The binder covers a largely helical surface of a MarR family transcriptional regulator from Lactobacillales, where acidic and basic side chains mix with small polar and hydrophobic ones. All structures and outcomes here come from computed comparisons of modelled interfaces, and none is measured.

The target sequence, possibly one domain of the protein, is: METISQTFSELYDKILIRYENSSERSRQVPDLSASDEQYINFLYELDQPTLTSFAEKSQISKPAATRIIQRFLKKGYLSKQPSSQDKRVSYLHLSQQLRAYCQNSYHLFDQVFLQTISVLSPAERTQLAYLMDKVNQQL

The starting binder, a minibinder of 82 residues, is: MPSSRTAREKLERARALLDELRERGLISEAEYRRYERELDAMAKSIPDNNGELTDEQEDAINGLFPLLNRYAPRFRFRRRRR

Predicted starting complex, target first:
């Protein structure tokens, strides 16, 4: 008999594969490597990312984060904006094209997720959302 | 990266995980090809770089492991049935 954690893992994998196989996903930014896409997603997930927060989110060293950021600046994936409150801090901004790509990817994943849970009643979906949020807020 | 693992060992592990994902149908063919291209490029550079990955290649492979490892617990649970 499967545990709750095994069931969650299997469900997540099934949803992710449905998302990856979605035809709408194929209209992505061209020539983006898999590793670059992962780091771009980390930047997108952060509110007002900095070198420090990006390194922490990505679980990499600050020297590694610096190399990635410099490469992304050179490729035009990012721009910097110095903080008016602390001149030692610069905020990192994804290009408009990459922000739109990430936003569309999240919307597509949401559509797939909602389709997957459509087997649940409205009351069950409401309870699921409440329980997931309750756990997530403790993390 | 800590010196406890060689570039060849990291690359071999990444390839094994990627191939297992494909065999089990846990990665799309398009994503498999993207990972494969990146790993193959790294592998081809090793002889020209004294058996090492460059810093940029280390950064790239570290960016891939979160996705490649997402299925590792399930691989442990299924080994006995194959």
């Amino acid at each position: 008999m499967e545990t709750i954690s095994q069931t969650f893992s299997e469900l997540y994998d099934k949803i992710l594969i449905r998302y990856e196989n979605s035809s709408e996903r194929s209209r992505q930014v061209p020539d983006l490597s898999a590793s670059d896409e992962q780091y771009i997603n980390f930047l997108y997930e952060l509110d007002q990312p900095t070198l420090t927060s990006f390194a922490e989110k990505s679980q990499i060293s600050k020297p590694a984060a610096t190399r990635i950021i410099q490469r992304f600046l050179k490729k035009g994936y990012l721009s910097k904006q110095p903080s008016s409150q602390d001149k030692r801090v610069s905020y990192l901004h994804l290009s408009q094209q990459l922000r739109a790509y990430c936003q569309n990817s999240y919307h597509l994943f949401d559509q797939v997720f909602l389709q997957t849970i459509s087997v649940l009643s409205p009351a069950e979906r409401t309870q699921l959302a409440y329980l997931m949020d309750k756990v997530n807020q403790q993390l | 990266m800590p010196s406890s693992r060689t570039a060849r060992e990291k690359l071999e592990r990444a390839r094994a995980l990627l191939d297992e994902l494909r065999e089990r149908g846990l990665i799309s063919e398009a994503e498999y090809r993207r990972y494969e291209r990146e790993l193959d490029a790294m592998a081809k550079s090793i002889p020209d770089n004294n058996g090492e990955l460059t810093d940029e290649q280390e950064d790239a492979i570290n960016g891939l492991f979160p996705l490649l490892n997402r299925y590792a617990p399930r691989f442990r649970f299924r080994r006995r049935r194959r």

The binder meets this surface mainly with its second and third helices. Each candidate is compared with the reference, the best design so far, which is initially the starting binder.

Is the P66Y candidate predicted to be a poorer binder than the reference? Yes, far poorer. The binder's Pro66, in helix 3, only grazes the target's Gln38, and with tyrosine there the model cannot place the binder reliably. The large ring may not fit, or the helix may depend on the shape proline gives it.

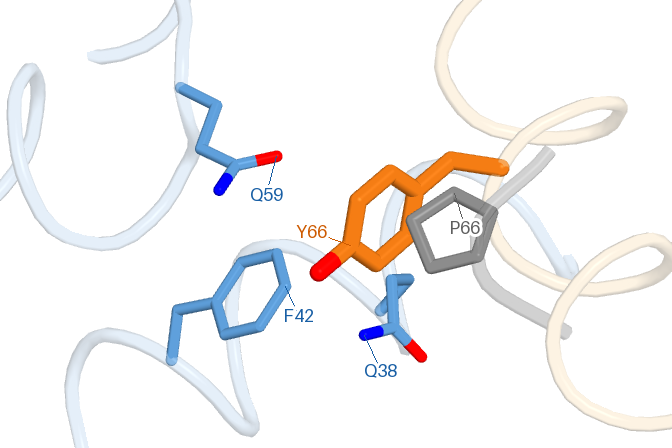
P66Y is shown near the target's Gln38, Phe42 and Gln59, with the old side chain gray, the new one orange and target residues blue. Throughout, dashed lines are the polar contacts of just the one model drawn; the text counts only contacts that most of the models share.

Were the binder to carry L26R, F65L and P66Y, how would it fare? Likely far worse than the reference. The binder's loop residue Leu26 brushes the target's Ile17, while its Phe65, in helix 3, has no lasting contact. No dependable complex emerges. P66Y does that alone, so little is learned about the other edits.

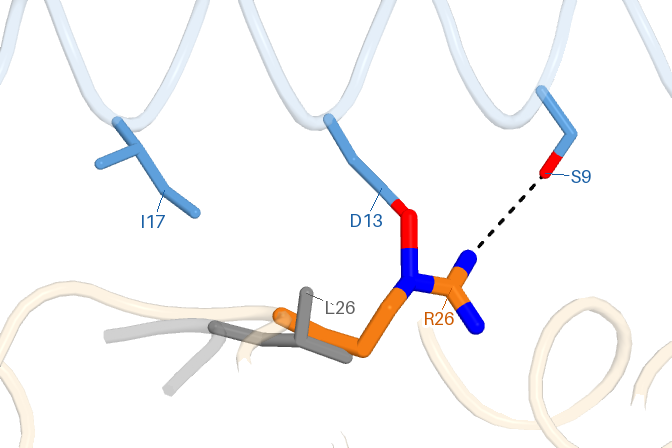
L26R is shown with the target's Ser9, Asp13 and Ile17.

Would F77Y disrupt binding to the target? No, predicted binding looks undisturbed. Phe77, in the binder's helix 3, rests against the target's Gln6, which the tyrosine hardly reaches. This contact seems to matter little, and the edit is not kept.

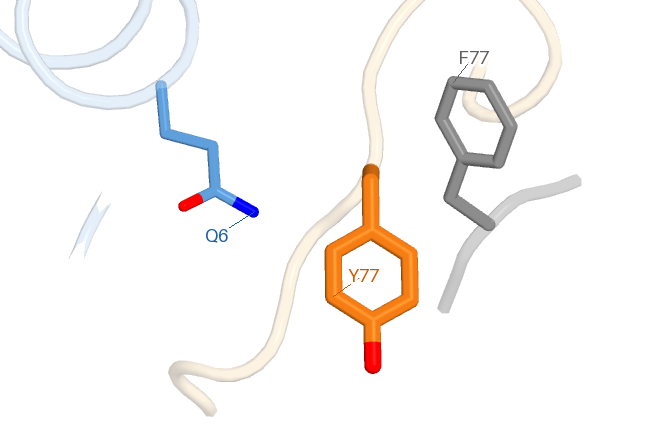
F77Y is shown near the target's Gln6, with the old binder laid onto the new pose.

What would you expect G63A to do to the strength of binding, if anything? Probably strengthen it. Gly63, in the binder's helix 3, offers a backbone hydrogen bond to the target's Tyr39. Alanine instead nestles against the target's Ser35, Gln38 and Tyr39, as the binder shifts and its Asp59 leaves the target's Ala64. The methyl group plausibly fills a small gap, and alanine also suits a helix better than glycine. This candidate becomes the reference.

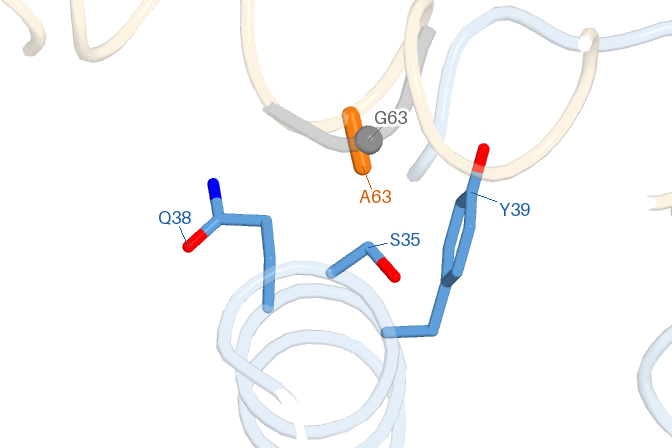
G63A is shown with the target's Ser35, Gln38 and Tyr39.

Following F65L, how does the binder compare with the reference? It is predicted to bind comparably. Neither phenylalanine nor leucine at this helix 3 position stays in touch with the target, so the swap presumably goes unnoticed at the interface. The reference stands.

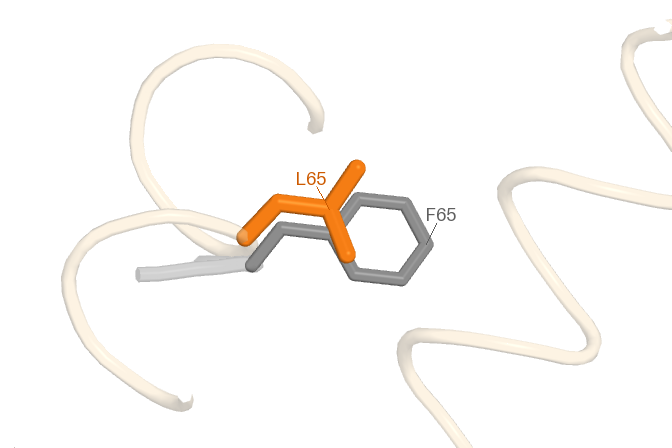
F65L is shown with no target residue close enough to draw.

Is the candidate with I27V, Q57E and P66Y a poorer binder in the model? Yes, by a wide margin. In the reference, the binder's loop residue Ile27 skims the target's Ile17 and Glu20, while its Gln57 and Pro66 hold no regular contact. The candidate finds no convincing placement. P66Y is again the likely cause, leaving the effects of its companions unknown.

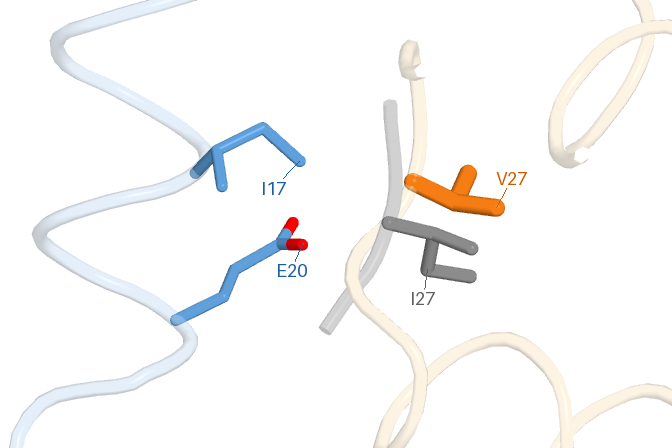
I27V is shown with the target's Ile17 and Glu20.

Were the binder to carry E31Y, how would it fare? Likely on par with the reference. Glu31, in the binder's helix 2, forms a salt bridge with the target's Arg25 but sits near the like charges of its Glu20 and Glu37. Tyrosine removes both attraction and repulsion, lying against the target's Ala34 and Glu37 and hydrogen bonding to the Ala34 backbone. The binder shifts, and its Ser28 loses its hydrogen bonds to the target's Glu20. Gains and losses appear to cancel, and the reference stands.

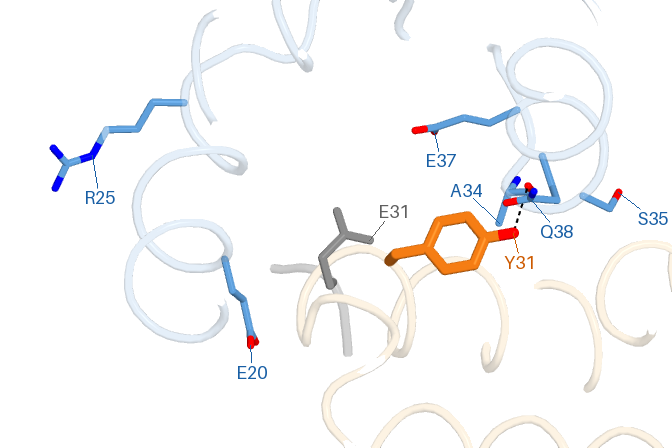
E31Y is shown with the target's Glu20, Arg25, Ala34 and Glu37 among its neighbours.

Would L26V, E56L and R78M together disrupt binding? Yes, predicted binding is severely disrupted. In the reference, the binder's Leu26 leans on the target's Asp13, its Glu56 in helix 3 forms a salt bridge with the target's Arg71, and its Arg78 has no stable contact. Leucine cannot keep that charge pair, which may contribute. With no trustworthy complex to inspect, however, no single edit can be blamed.

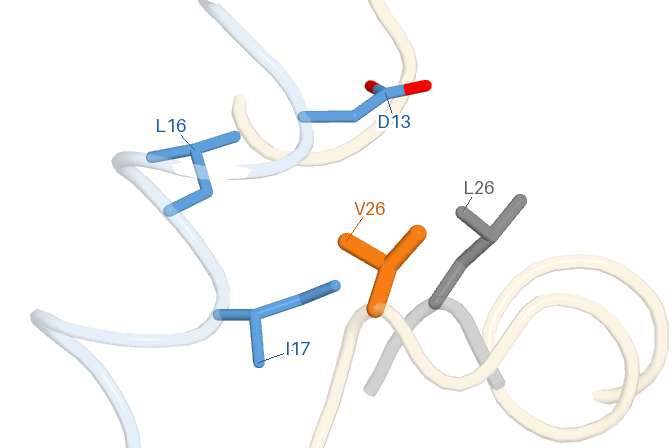
L26V is shown with the target's Asp13, Leu16 and Ile17.

What would you expect R70I to do to binding? Probably weaken it greatly. Arg70, in the binder's helix 3, lies against the target's Leu16, and with isoleucine the model settles on no reliable arrangement. A hydrophobic side chain might seem a good partner for leucine, but arginine's reach or its positive charge, near an acidic stretch of the target, may count for more.

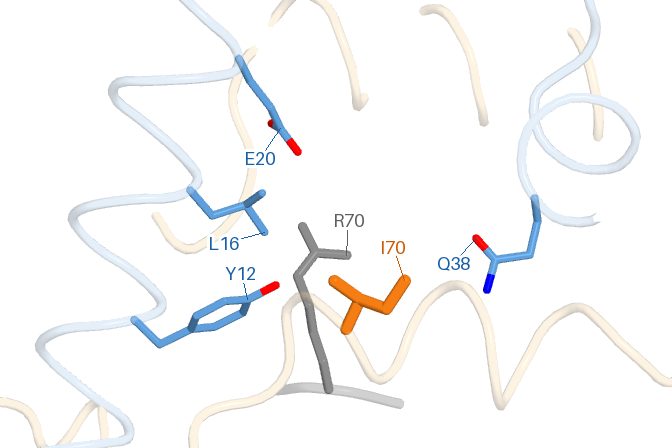
R70I is shown near the target's Tyr12, Leu16, Glu20 and Gln38, with the variant laid onto the earlier design's pose.

Following A30F, E31Y and F65L, how does the binder compare with the reference? It is predicted to bind better. In the binder's helix 2, Ala30 has no consistent contact, whereas Phe30 reaches the target's Glu24. The binder's Tyr31 gives up the glutamate's mixed charge interactions, this time resting on the target's Glu20 and Ser23 and hydrogen bonding to Ser23. The binder's Leu65 stays clear of the target.

E31Y and F65L each change little alone, which suggests a role for Phe30 or for the neighbouring rings together, although A30F is not tested by itself. All three edits pass into the new reference.

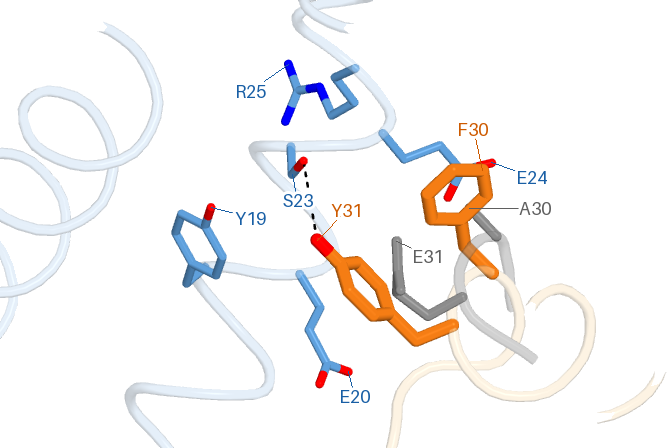
E31Y and A30F are shown with the target's Tyr19, Glu20, Ser23, Glu24 and Arg25.

Is the candidate with R37E, P47E and Y71K expected to be a poorer binder? Yes, poorer. Binder positions 37 and 47, in helix 2, have no firm contact before or after, while position 71 in helix 3 trades a light touch on the target's Leu16 for one on its Glu20. Elsewhere, the binder's Asp55 loses its salt bridge to the target's Arg67, and the binder's Arg34 its hydrogen bond to the target's Ser33 backbone. These losses may explain the decline, but cannot be traced to one edit.

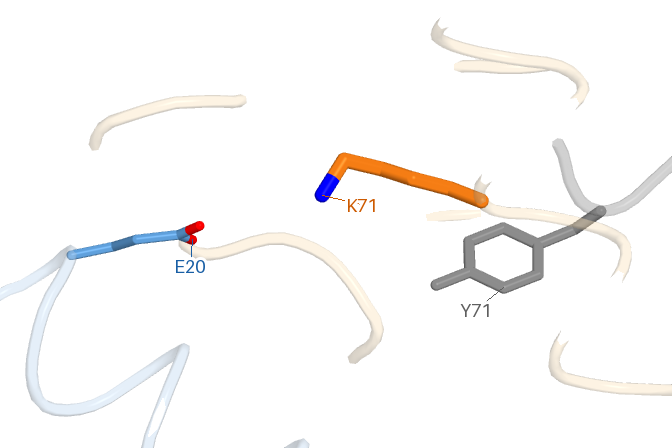
Y71K is shown near the target's Glu20, with the old binder laid onto the new pose.

Were the binder to carry S28A, how would it fare? Likely level with the reference, which stays. The binder's loop residue Ser28 hydrogen bonds to the target's Glu20 through both backbone and side chain. Alanine keeps the backbone bond and the packing, so the hydroxyl appears dispensable.

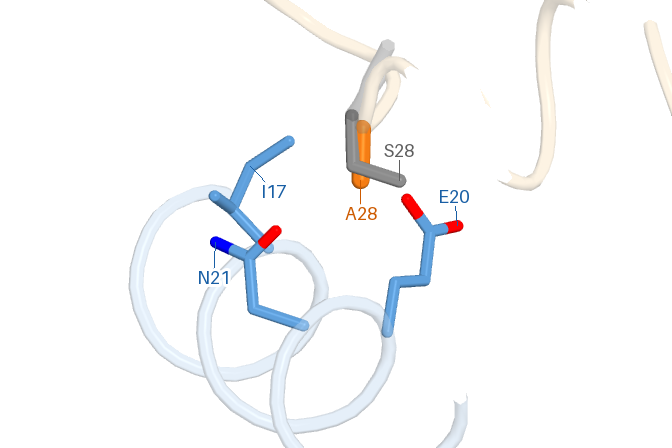
S28A is shown with the target's Ile17, Glu20 and Asn21.

Would D59N disrupt binding? Yes, predicted binding suffers badly. Asp59, in the binder's helix 3, forms a salt bridge with the target's Arg67, sits against its Ile68 and makes a backbone hydrogen bond to its Tyr39. Asparagine, similar in size but neutral, keeps all but the salt bridge. The binder's Tyr31 and Arg34 also lose hydrogen bonds, to the target's Ser23 and Ser33 respectively. The negative charge seems to steady the wider interface.

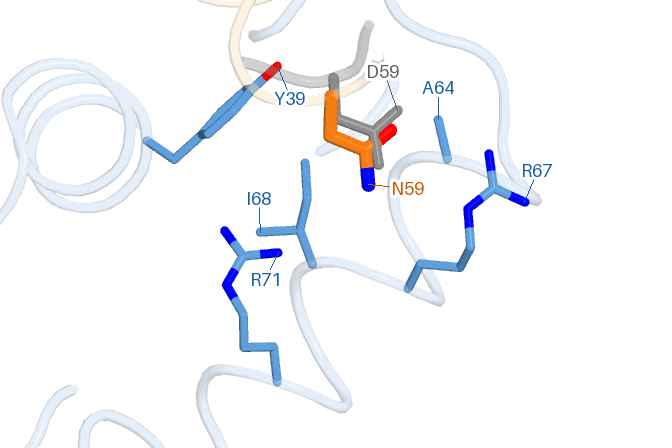
D59N is shown with the target's Tyr39, Ala64, Arg67, Ile68 and Arg71.

What would you expect E56D to do to binding? Probably nothing. In the current reference, the binder's Glu56 only just meets the target's Arg71, whereas the shorter aspartate forms a salt bridge with it. The contacts do not explain why this brings no gain, and the edit is not kept.

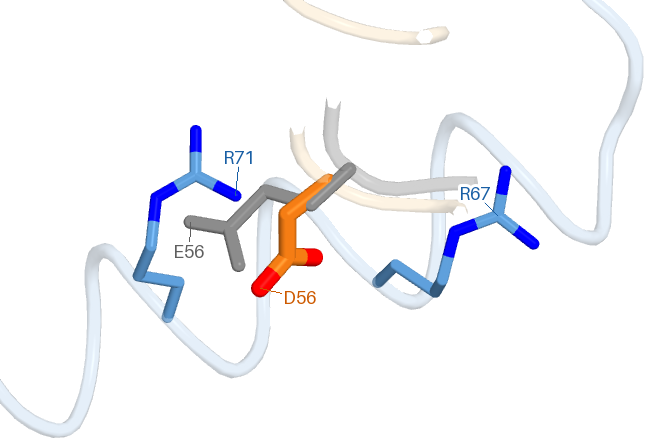
E56D is shown with the target's Arg67 and Arg71.

Following L26G, how does the binder compare with the reference? Its modelled binding is comparable. The binder's Leu26 lies against the target's Asp13, while glycine merely brushes the target's Ile17. A hydrophobic side chain on a charged partner probably adds little to begin with. The reference is unchanged.

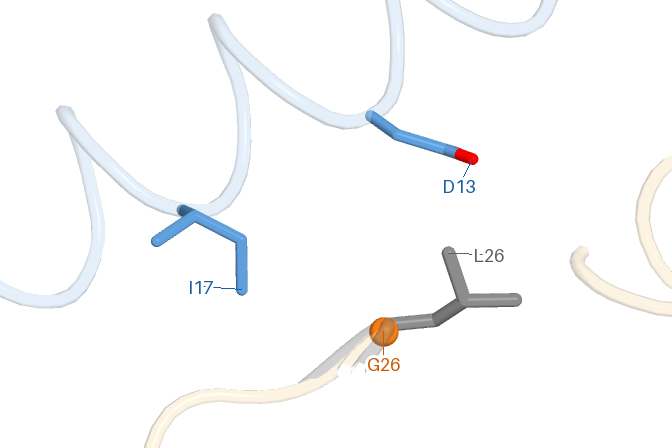
L26G is shown with the target's Asp13 and Ile17.

Is the R70D candidate predicted to be a poorer binder? Yes, much poorer. Neither the binder's Arg70 in this reference nor the aspartate holds a lasting contact, yet the binder docks differently. Direct contacts do not account for this. Both isoleucine and aspartate remove a positive charge and shorten the side chain, so longer-range attraction to the target or support for the binder's own structure may be at stake.

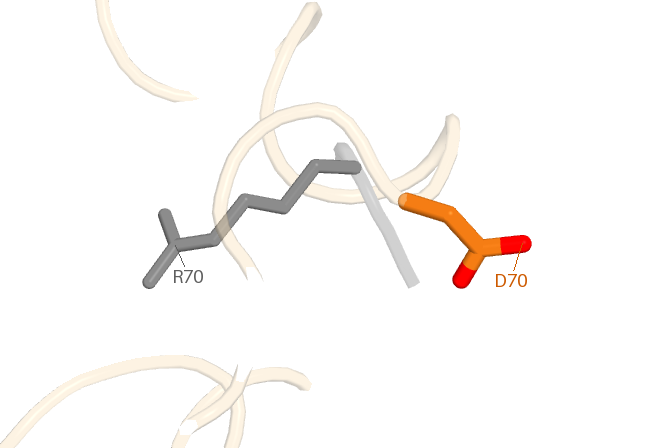
R70D is shown with the old binder laid onto the new pose and no target residue close enough to draw.

Were the binder to carry D59A, how would it fare? Likely far worse than the reference. Alanine keeps the backbone hydrogen bond to the target's Tyr39, but loses the salt bridge to its Arg67 and touches its Ile60 instead of Ile68. The binder shifts, drawing its Ala63 off the target's Ser35. As with asparagine, the missing negative charge is the likeliest explanation.

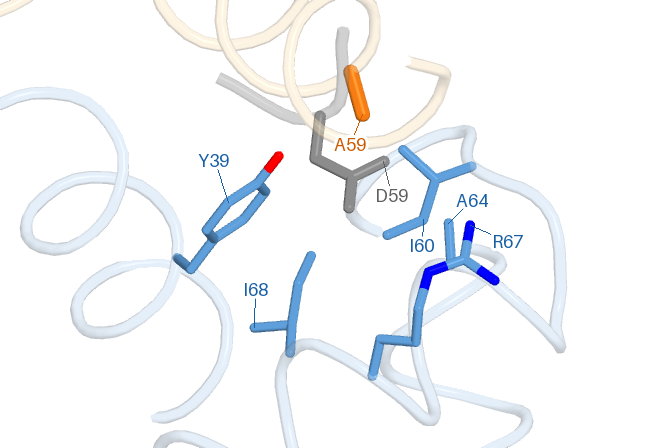
D59A is shown with the target's Tyr39, Ile60, Ala64, Arg67 and Ile68.

The best design overall carries A30F, E31Y, G63A and F65L. Its interface is modelled with confidence, and it is predicted to bind far better than the starting binder.

Its sequence is: MPSSRTAREKLERARALLDELRERGLISEFYYRRYERELDAMAKSIPDNNGELTDEQEDAINALLPLLNRYAPRFRFRRRRR

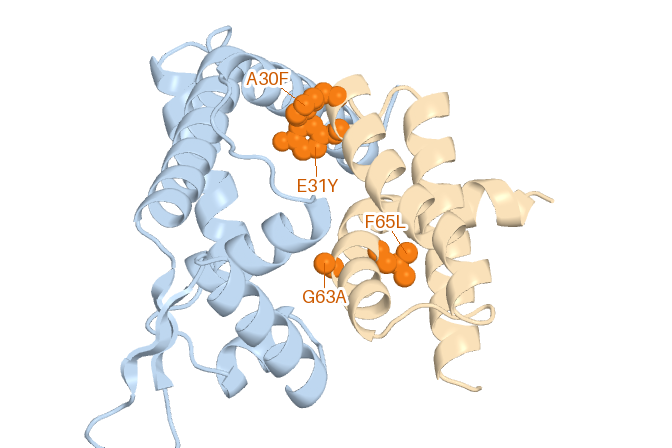
The whole final complex is shown with the target pale blue, the binder pale orange and the side chains that differ from the start as orange spheres.

For this target, the predictions favor a negative charge at binder position 59, facing the target's Arg67, and alanine over glycine at 63, against the target's Ser35, Gln38 and Tyr39. They also favor aromatic rings at binder positions 30 and 31, over the target's Glu20, Ser23 and Glu24, though that support comes from a combined edit.

Other binder contacts are present in both the starting and final models but go untested. Arg34 and Glu38 hydrogen bond to the target backbone from Leu32 to Ser35, while the binder's Tyr35, Leu64 and Leu67 pack around the target's Ala34, Ser35 and Gln38. The binder's Asp55 and Arg74 pair with the target's Arg67 and Asp13, respectively.

Binder positions 26, 28, 56, 65 and 77 each tolerate the single edit tried there. The predictions weigh against neutralizing the binder's Asp59, putting tyrosine in place of its Pro66, or replacing its Arg70, even though the last two make little direct contact with the target.